Q: The target is PTS lactose/cellobiose transporter subunit IIA from Coriobacteriales: MTQNEAQAISLEIIANAGDAFSNFYQAIHSAREGNFNEADRLVEEGKKALNEAHNAQTRMLTEEAQGKDVPVGIIVAHSQDHLMSAILFECVAKEFILLYREKFQTAENQVVSKEVTS

The starting nanobody, numbered sequentially, is: QVQLQESGGGLVQAGGSLRLSCAASGNTSNIELMGWYRQAPGKEREFVAGILGDIIGYADSVKGRFTISRDNAKNTVYLQMNSLKPEDTAVYYCAANDALTRMNYWGQGTQVTVSS

A: All structures and binding effects here are model predictions, and experiments might show something different.

Q: What does I56->T do in the nanobody's CDR2?

A: The predicted effect is positive. Isoleucine only grazes target L11, and threonine only grazes A8 and L11, so the contacts offer little explanation. A smaller, more polar residue may suit this edge of the interface. T56 is carried forward.

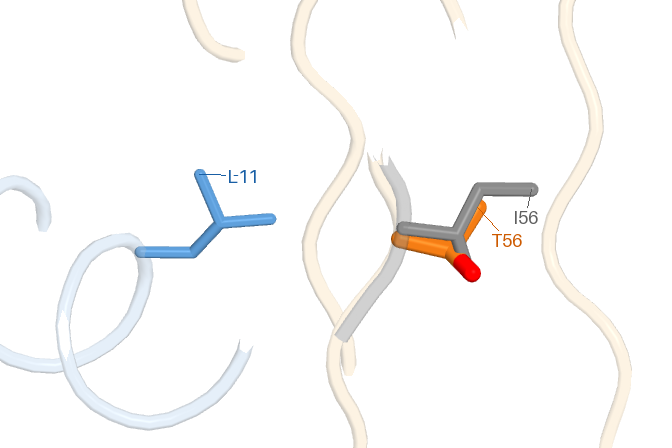
I56->T near target L11, with the old side chain in gray, the new one in orange and target residues in blue. Here and below, any dashes link polar atoms that lie close in one sampled model; the description keeps to bonds found in a majority of the models.

Q: What about E32->D/R102->W, in CDR1 and CDR3?

A: This is a large predicted loss against the best design so far. The shorter aspartate loses E32's hydrogen bond to target H78. Tryptophan lies against target F21, D81, H82 and S85, but gives up arginine's salt bridge to D81 and hydrogen bond to H82. Either change could be responsible, and neither is kept.

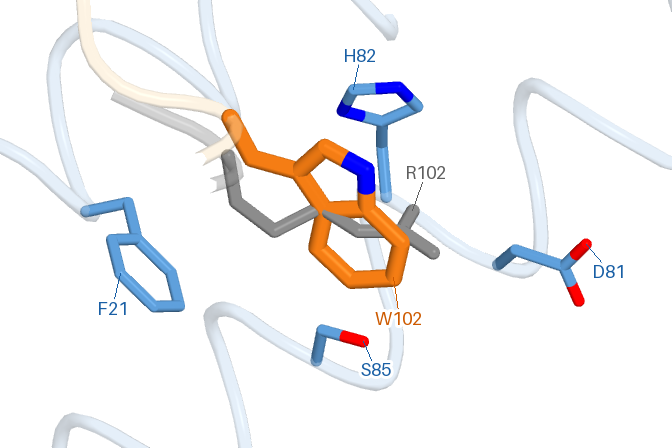
R102->W with target F21, D81, H82 and S85.

Q: And I51->W/R102->W?

A: The calculation strongly disfavors the pair. CDR2 position 51 just brushes target L11 with either side chain, while W102 again trades polar bonds for packing. Binder Y37 also loses a hydrogen bond to target N16. New contacts from binder E32 and L52 apparently do not compensate.

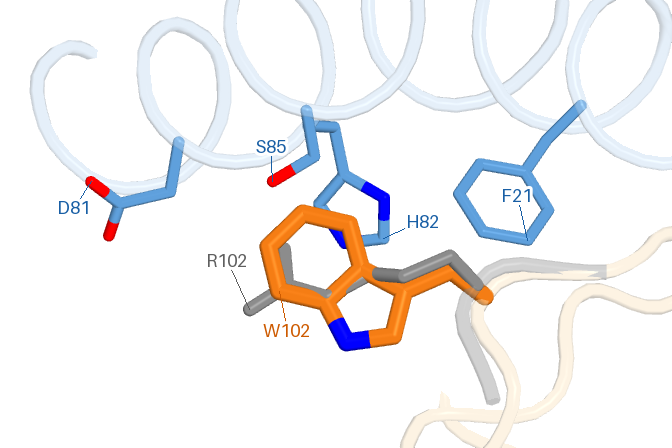
R102->W beside target F21, D81, H82 and S85.

Q: How does E32->Y/L52->Y fare?

A: It is expected to reduce affinity. In CDR2, Y52 keeps leucine's contact with target L11 and also reaches I75 and H78. Y32, however, holds no stable contact, where glutamate bonded to target H78. That lost bond may outweigh the added packing, though the two changes are not separated.

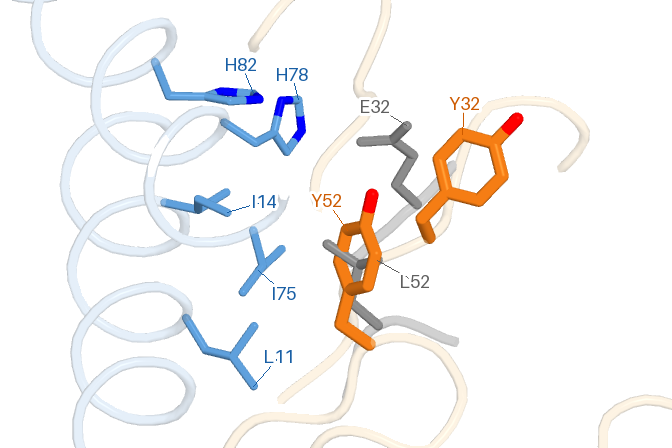
L52->Y and E32->Y with target L11, I14, I75, H78 and H82.

Q: What does R102->W do alone?

A: The predicted effect is negative. Tryptophan covers the same target patch around F21, but the bonds to D81 and H82 disappear, as does binder Y37's bond to target N16. A neutral ring seems a poor substitute for a positive charge beside an aspartate. The loss is milder than in either pairing, suggesting that E32->D and I51->W added costs of their own.

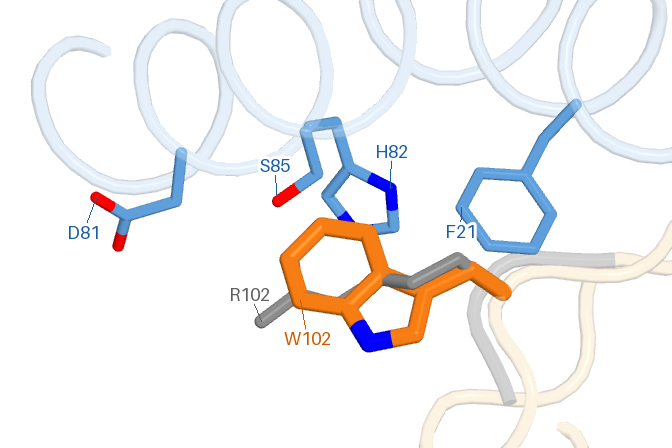
R102->W among target F21, D81, H82 and S85.

Q: What happens with L33->N in CDR1?

A: Predicted binding is essentially unchanged. Leucine rests against target L11, I14 and A15, whereas asparagine only skims L11 and I14, and binder Y37 loses its hydrogen bonds. Added packing from binder E32, F47 and L52 may offset this. L33 stays.

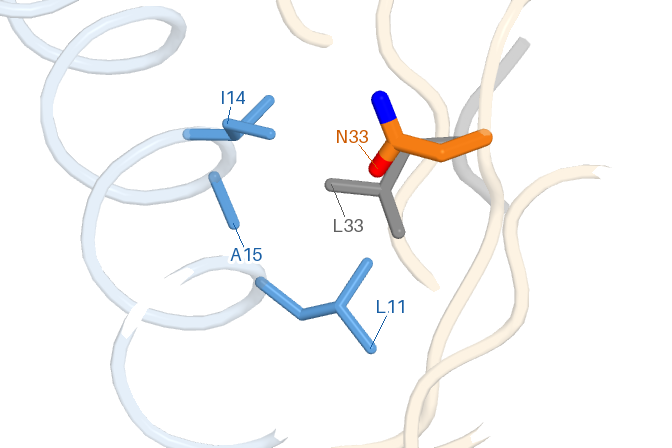
L33->N with target L11, I14 and A15.

Q: And I55->V/R102->K?

A: Together they are predicted to diminish binding. In CDR2, the shorter valine still meets target Q7 and I75 but loses L11. Lysine preserves the salt bridge to target D81 but drops the hydrogen bond to H82. Each keeps only part of the old residue's role, so either could account for the result.

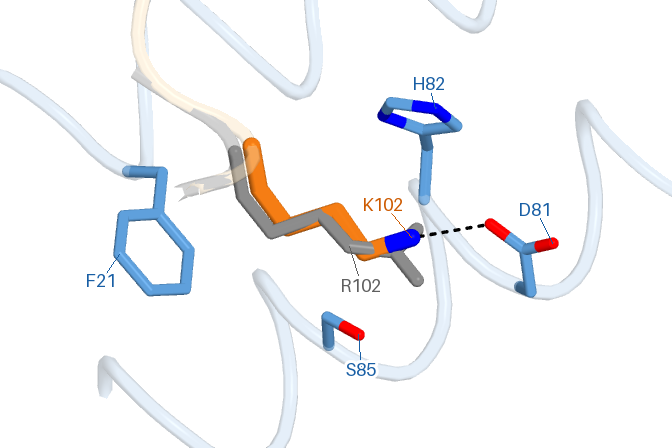
R102->K with target F21, D81, H82 and S85.

Q: What about Y58->V/N104->S?

A: The pair is favored by the calculation and becomes the best design so far. CDR2 position 58 is marginal to target A8 either way. In CDR3, S104 bonds to the backbone of target G18 instead of A15, keeps its own backbone bond to S22 and adds a side-chain bond there. Binder E32 also gains a bond to target H82.

A small hydroxyl plausibly fits close to the helix, where target G18 leaves room, but V58 may share the credit.

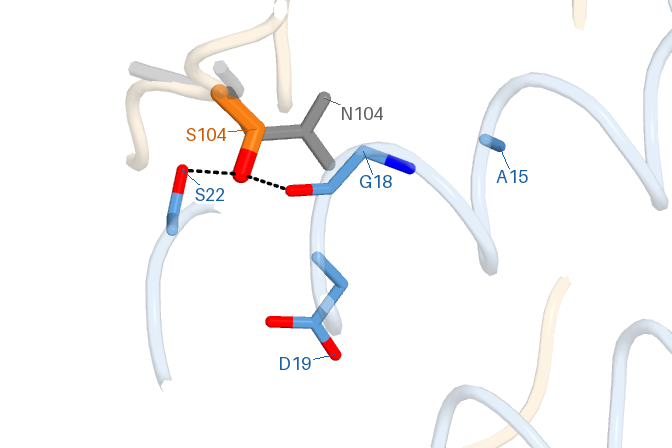
N104->S with target A15, G18, D19 and S22.

Q: How does E32->Y/S104->N compare?

A: It is expected to reduce affinity sharply. Y32 gives up glutamate's hydrogen bonds to target H78 and H82 and finds no lasting partner. N104 bonds to the backbone of target A15 again, losing serine's bond to G18 and side-chain bond to S22. Binder L52 also slips off target I75. Both changes may contribute.

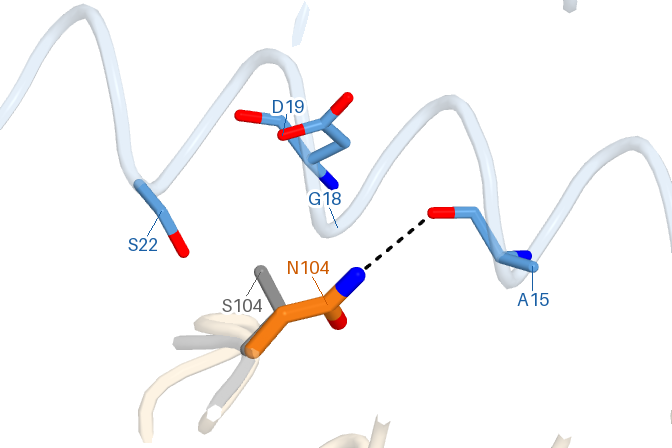
S104->N with target A15, G18, D19 and S22.

Q: What comes of I55->F/M103->Y?

A: The predicted effect is about neutral. F55 retains target Q7 and I75 but loses L11. In CDR3, Y103 keeps methionine's contacts with target S22 and Y25, leaves F21 and forms a hydrogen bond to Q26. Meanwhile, binder R102 loses its bond to target H82, and S104 its side-chain bond to S22. Gains and losses may cancel, and the pair is not kept.

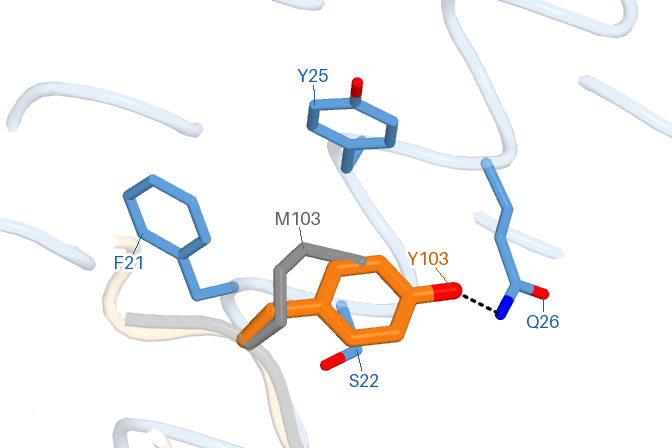
M103->Y with target F21, S22, Y25 and Q26.

Q: What does G50->V do in CDR2?

A: It brings a large predicted loss. Valine presses against target L11, which glycine hardly reaches, but binder F47 loses L11 and A15, and Y37 loses its bond to the backbone of target N16. The added side chain probably acts as a wedge, holding the nanobody's framework away from the helix.

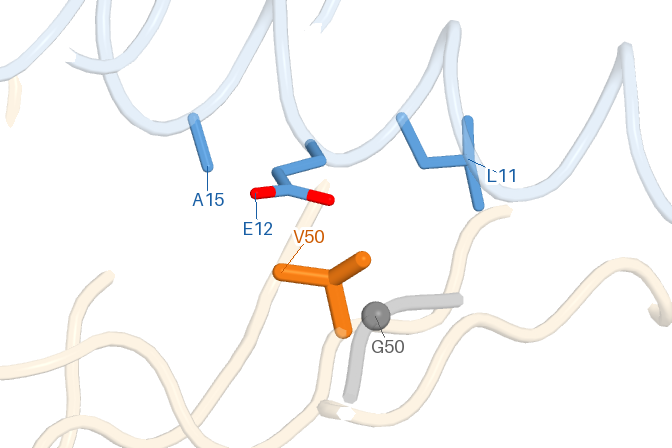
G50->V with target L11, E12 and A15.

Q: And S104->E?

A: The calculation disfavors it. Glutamate keeps the backbone bond to target S22 but loses serine's other hydrogen bonds, and binder Y37 loses a bond to target N16. The new side chain lies against target G18 and D19, where its length and a negative charge beside aspartate are likely drawbacks.

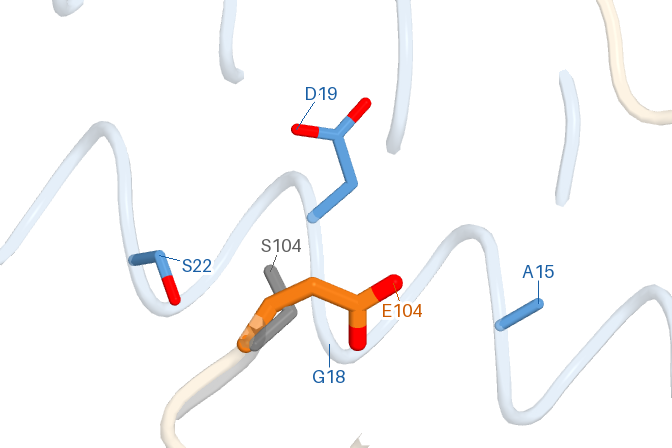
S104->E with target A15, G18, D19 and S22.

Q: What about T101->D in CDR3?

A: This is predicted to boost binding, and D101 joins the best design so far. Threonine grazes target F21, while aspartate has no consistent target contact. Binder N97 gains a hydrogen bond to the backbone of target I14, and M103 reaches Q26, yet R102 lets go of D81 and H82. The loop may settle differently, but the contacts do not clearly explain the gain.

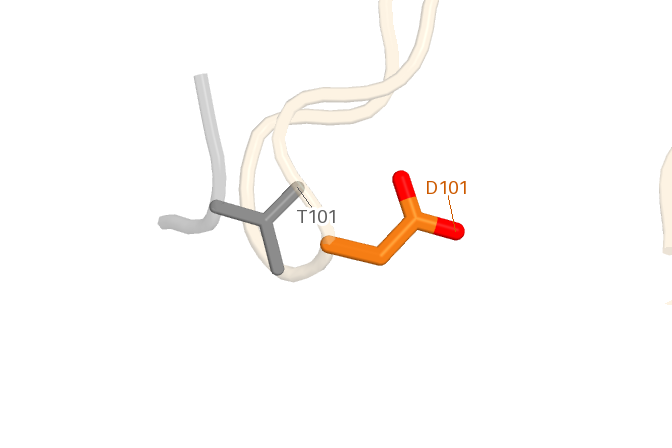
T101->D, with no target residue close enough to be drawn.

Q: How does G50->Y fare?

A: The predicted effect is strongly negative. Tyrosine reaches target L11 and A15, but binder F47 loses E12 and A15, and Y37 loses its bond to the A15 backbone. Binder R102 regains its salt bridge, to no apparent avail. As with valine, filling the space at glycine seems to displace useful framework contacts.

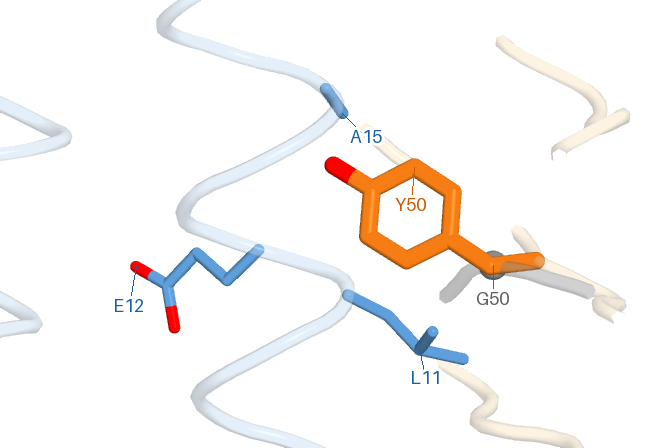
G50->Y with target L11, E12 and A15.

Q: And I51->N?

A: The calculation shows no real difference. Both side chains make only glancing contact with target L11, so this position seems to contribute little directly. I51 stays.

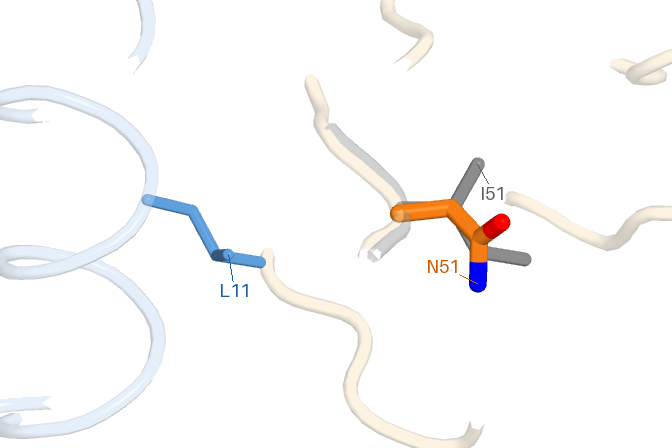
I51->N near target L11.

Q: What happens with S104->P?

A: It is predicted to diminish binding greatly. Proline sits against target G18 and S22 but loses serine's hydrogen bonds to them, consistent with its lack of a hydroxyl and a backbone NH. Its rigid ring may also distort CDR3, since binder N97 loses target I14 and M103 loses Q26.

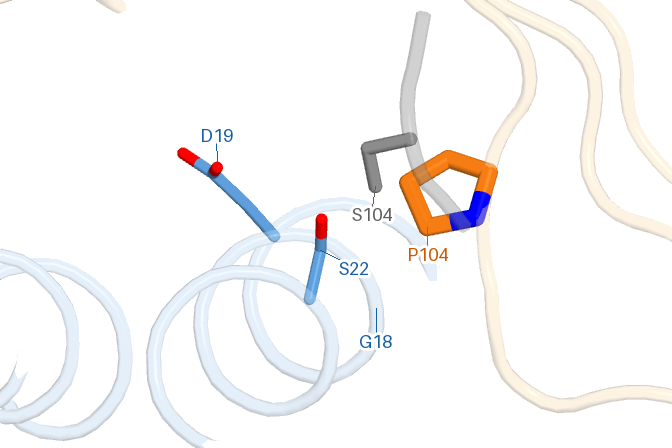
S104->P with target G18, D19 and S22.

Q: What about S104->D?

A: That is a predicted loss. Aspartate keeps the backbone bond to target S22 and swaps the bond to G18 for one to the D19 backbone, placing its negative charge near D19's own. Binder L33 also loses target L11, and N97 loses I14. Charge repulsion would fit the results for both aspartate and glutamate.

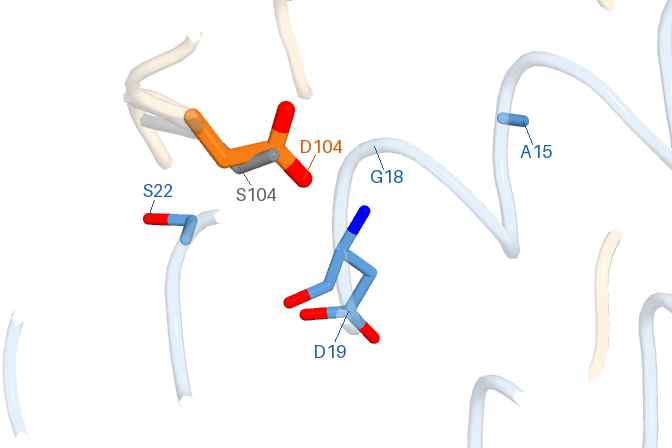
S104->D with target A15, G18, D19 and S22.

Q: What does L52->G do?

A: The calculation disfavors it heavily. Leucine nestles against target L11 and I75, and glycine has no side chain to do so. CDR3 contacts also shift, with binder R102 regaining target D81 and N97 losing I14. Leaving the hydrophobic patch uncovered is the likely cost, perhaps along with a looser CDR2.

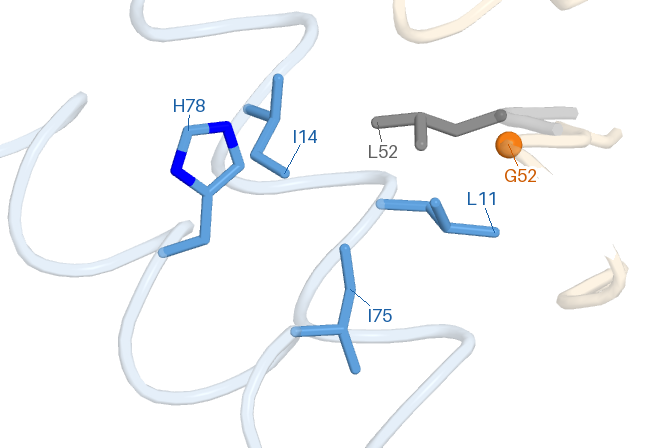
L52->G with target L11, I14, I75 and H78.

Q: And V58->A?

A: Predicted affinity stays about level. Alanine, like valine, only brushes target A8, so trimming this side chain removes little from the interface. V58 is retained.

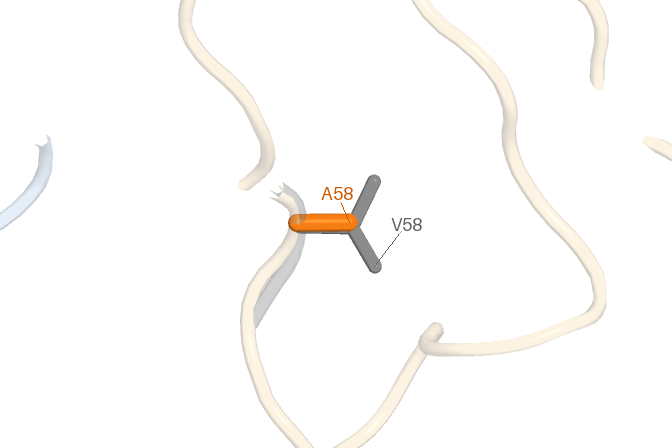
V58->A, with no target residue near enough to be drawn.

Q: Which design is best overall?

A: The one carrying I56->T/Y58->V/T101->D/N104->S. It represents a large predicted gain over the start, and its interface is modelled with confidence: QVQLQESGGGLVQAGGSLRLSCAASGNTSNIELMGWYRQAPGKEREFVAGILGDITGVADSVKGRFTISRDNAKNTVYLQMNSLKPEDTAVYYCAANDALDRMSYWGQGTQVTVSS

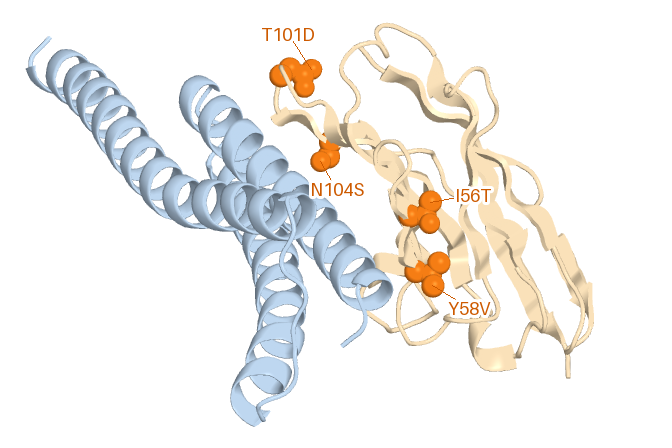
The whole final complex, with the target in pale blue, the binder in pale orange and side chains that differ from the start as orange spheres.

Q: What does this target want from a binder?

A: The predictions favor hydrophobic cover for the helical surface around target L11, A15 and I75. Binder L33, F47, L52 and I55 supply it, with L52 the best supported and position 33 more tolerant. Glycine at binder position 50 appears to let the framework sit close, where Y37 bonds to target A15 and N16.

Polar groups need the right reach and size. The calculation prefers glutamate at binder position 32, facing target H78 and H82, and serine at 104, beside target G18 and S22. Arginine is preferred to tryptophan at 102, although the final model retains only its contact with target F21. Binder M103 meets target Y25 and Q26, while E44, R45 and K63 form salt bridges with target K48, D19 and E5, respectively, though their importance is untested.

Predicted gains also come from fringe positions, with threonine at binder position 56 and aspartate at 101. The predictions argue against bulk at 50, removing the side chain at 52, and proline or a negative charge at 104. They also discourage trading the hydrogen bonds at 32 for an aromatic ring.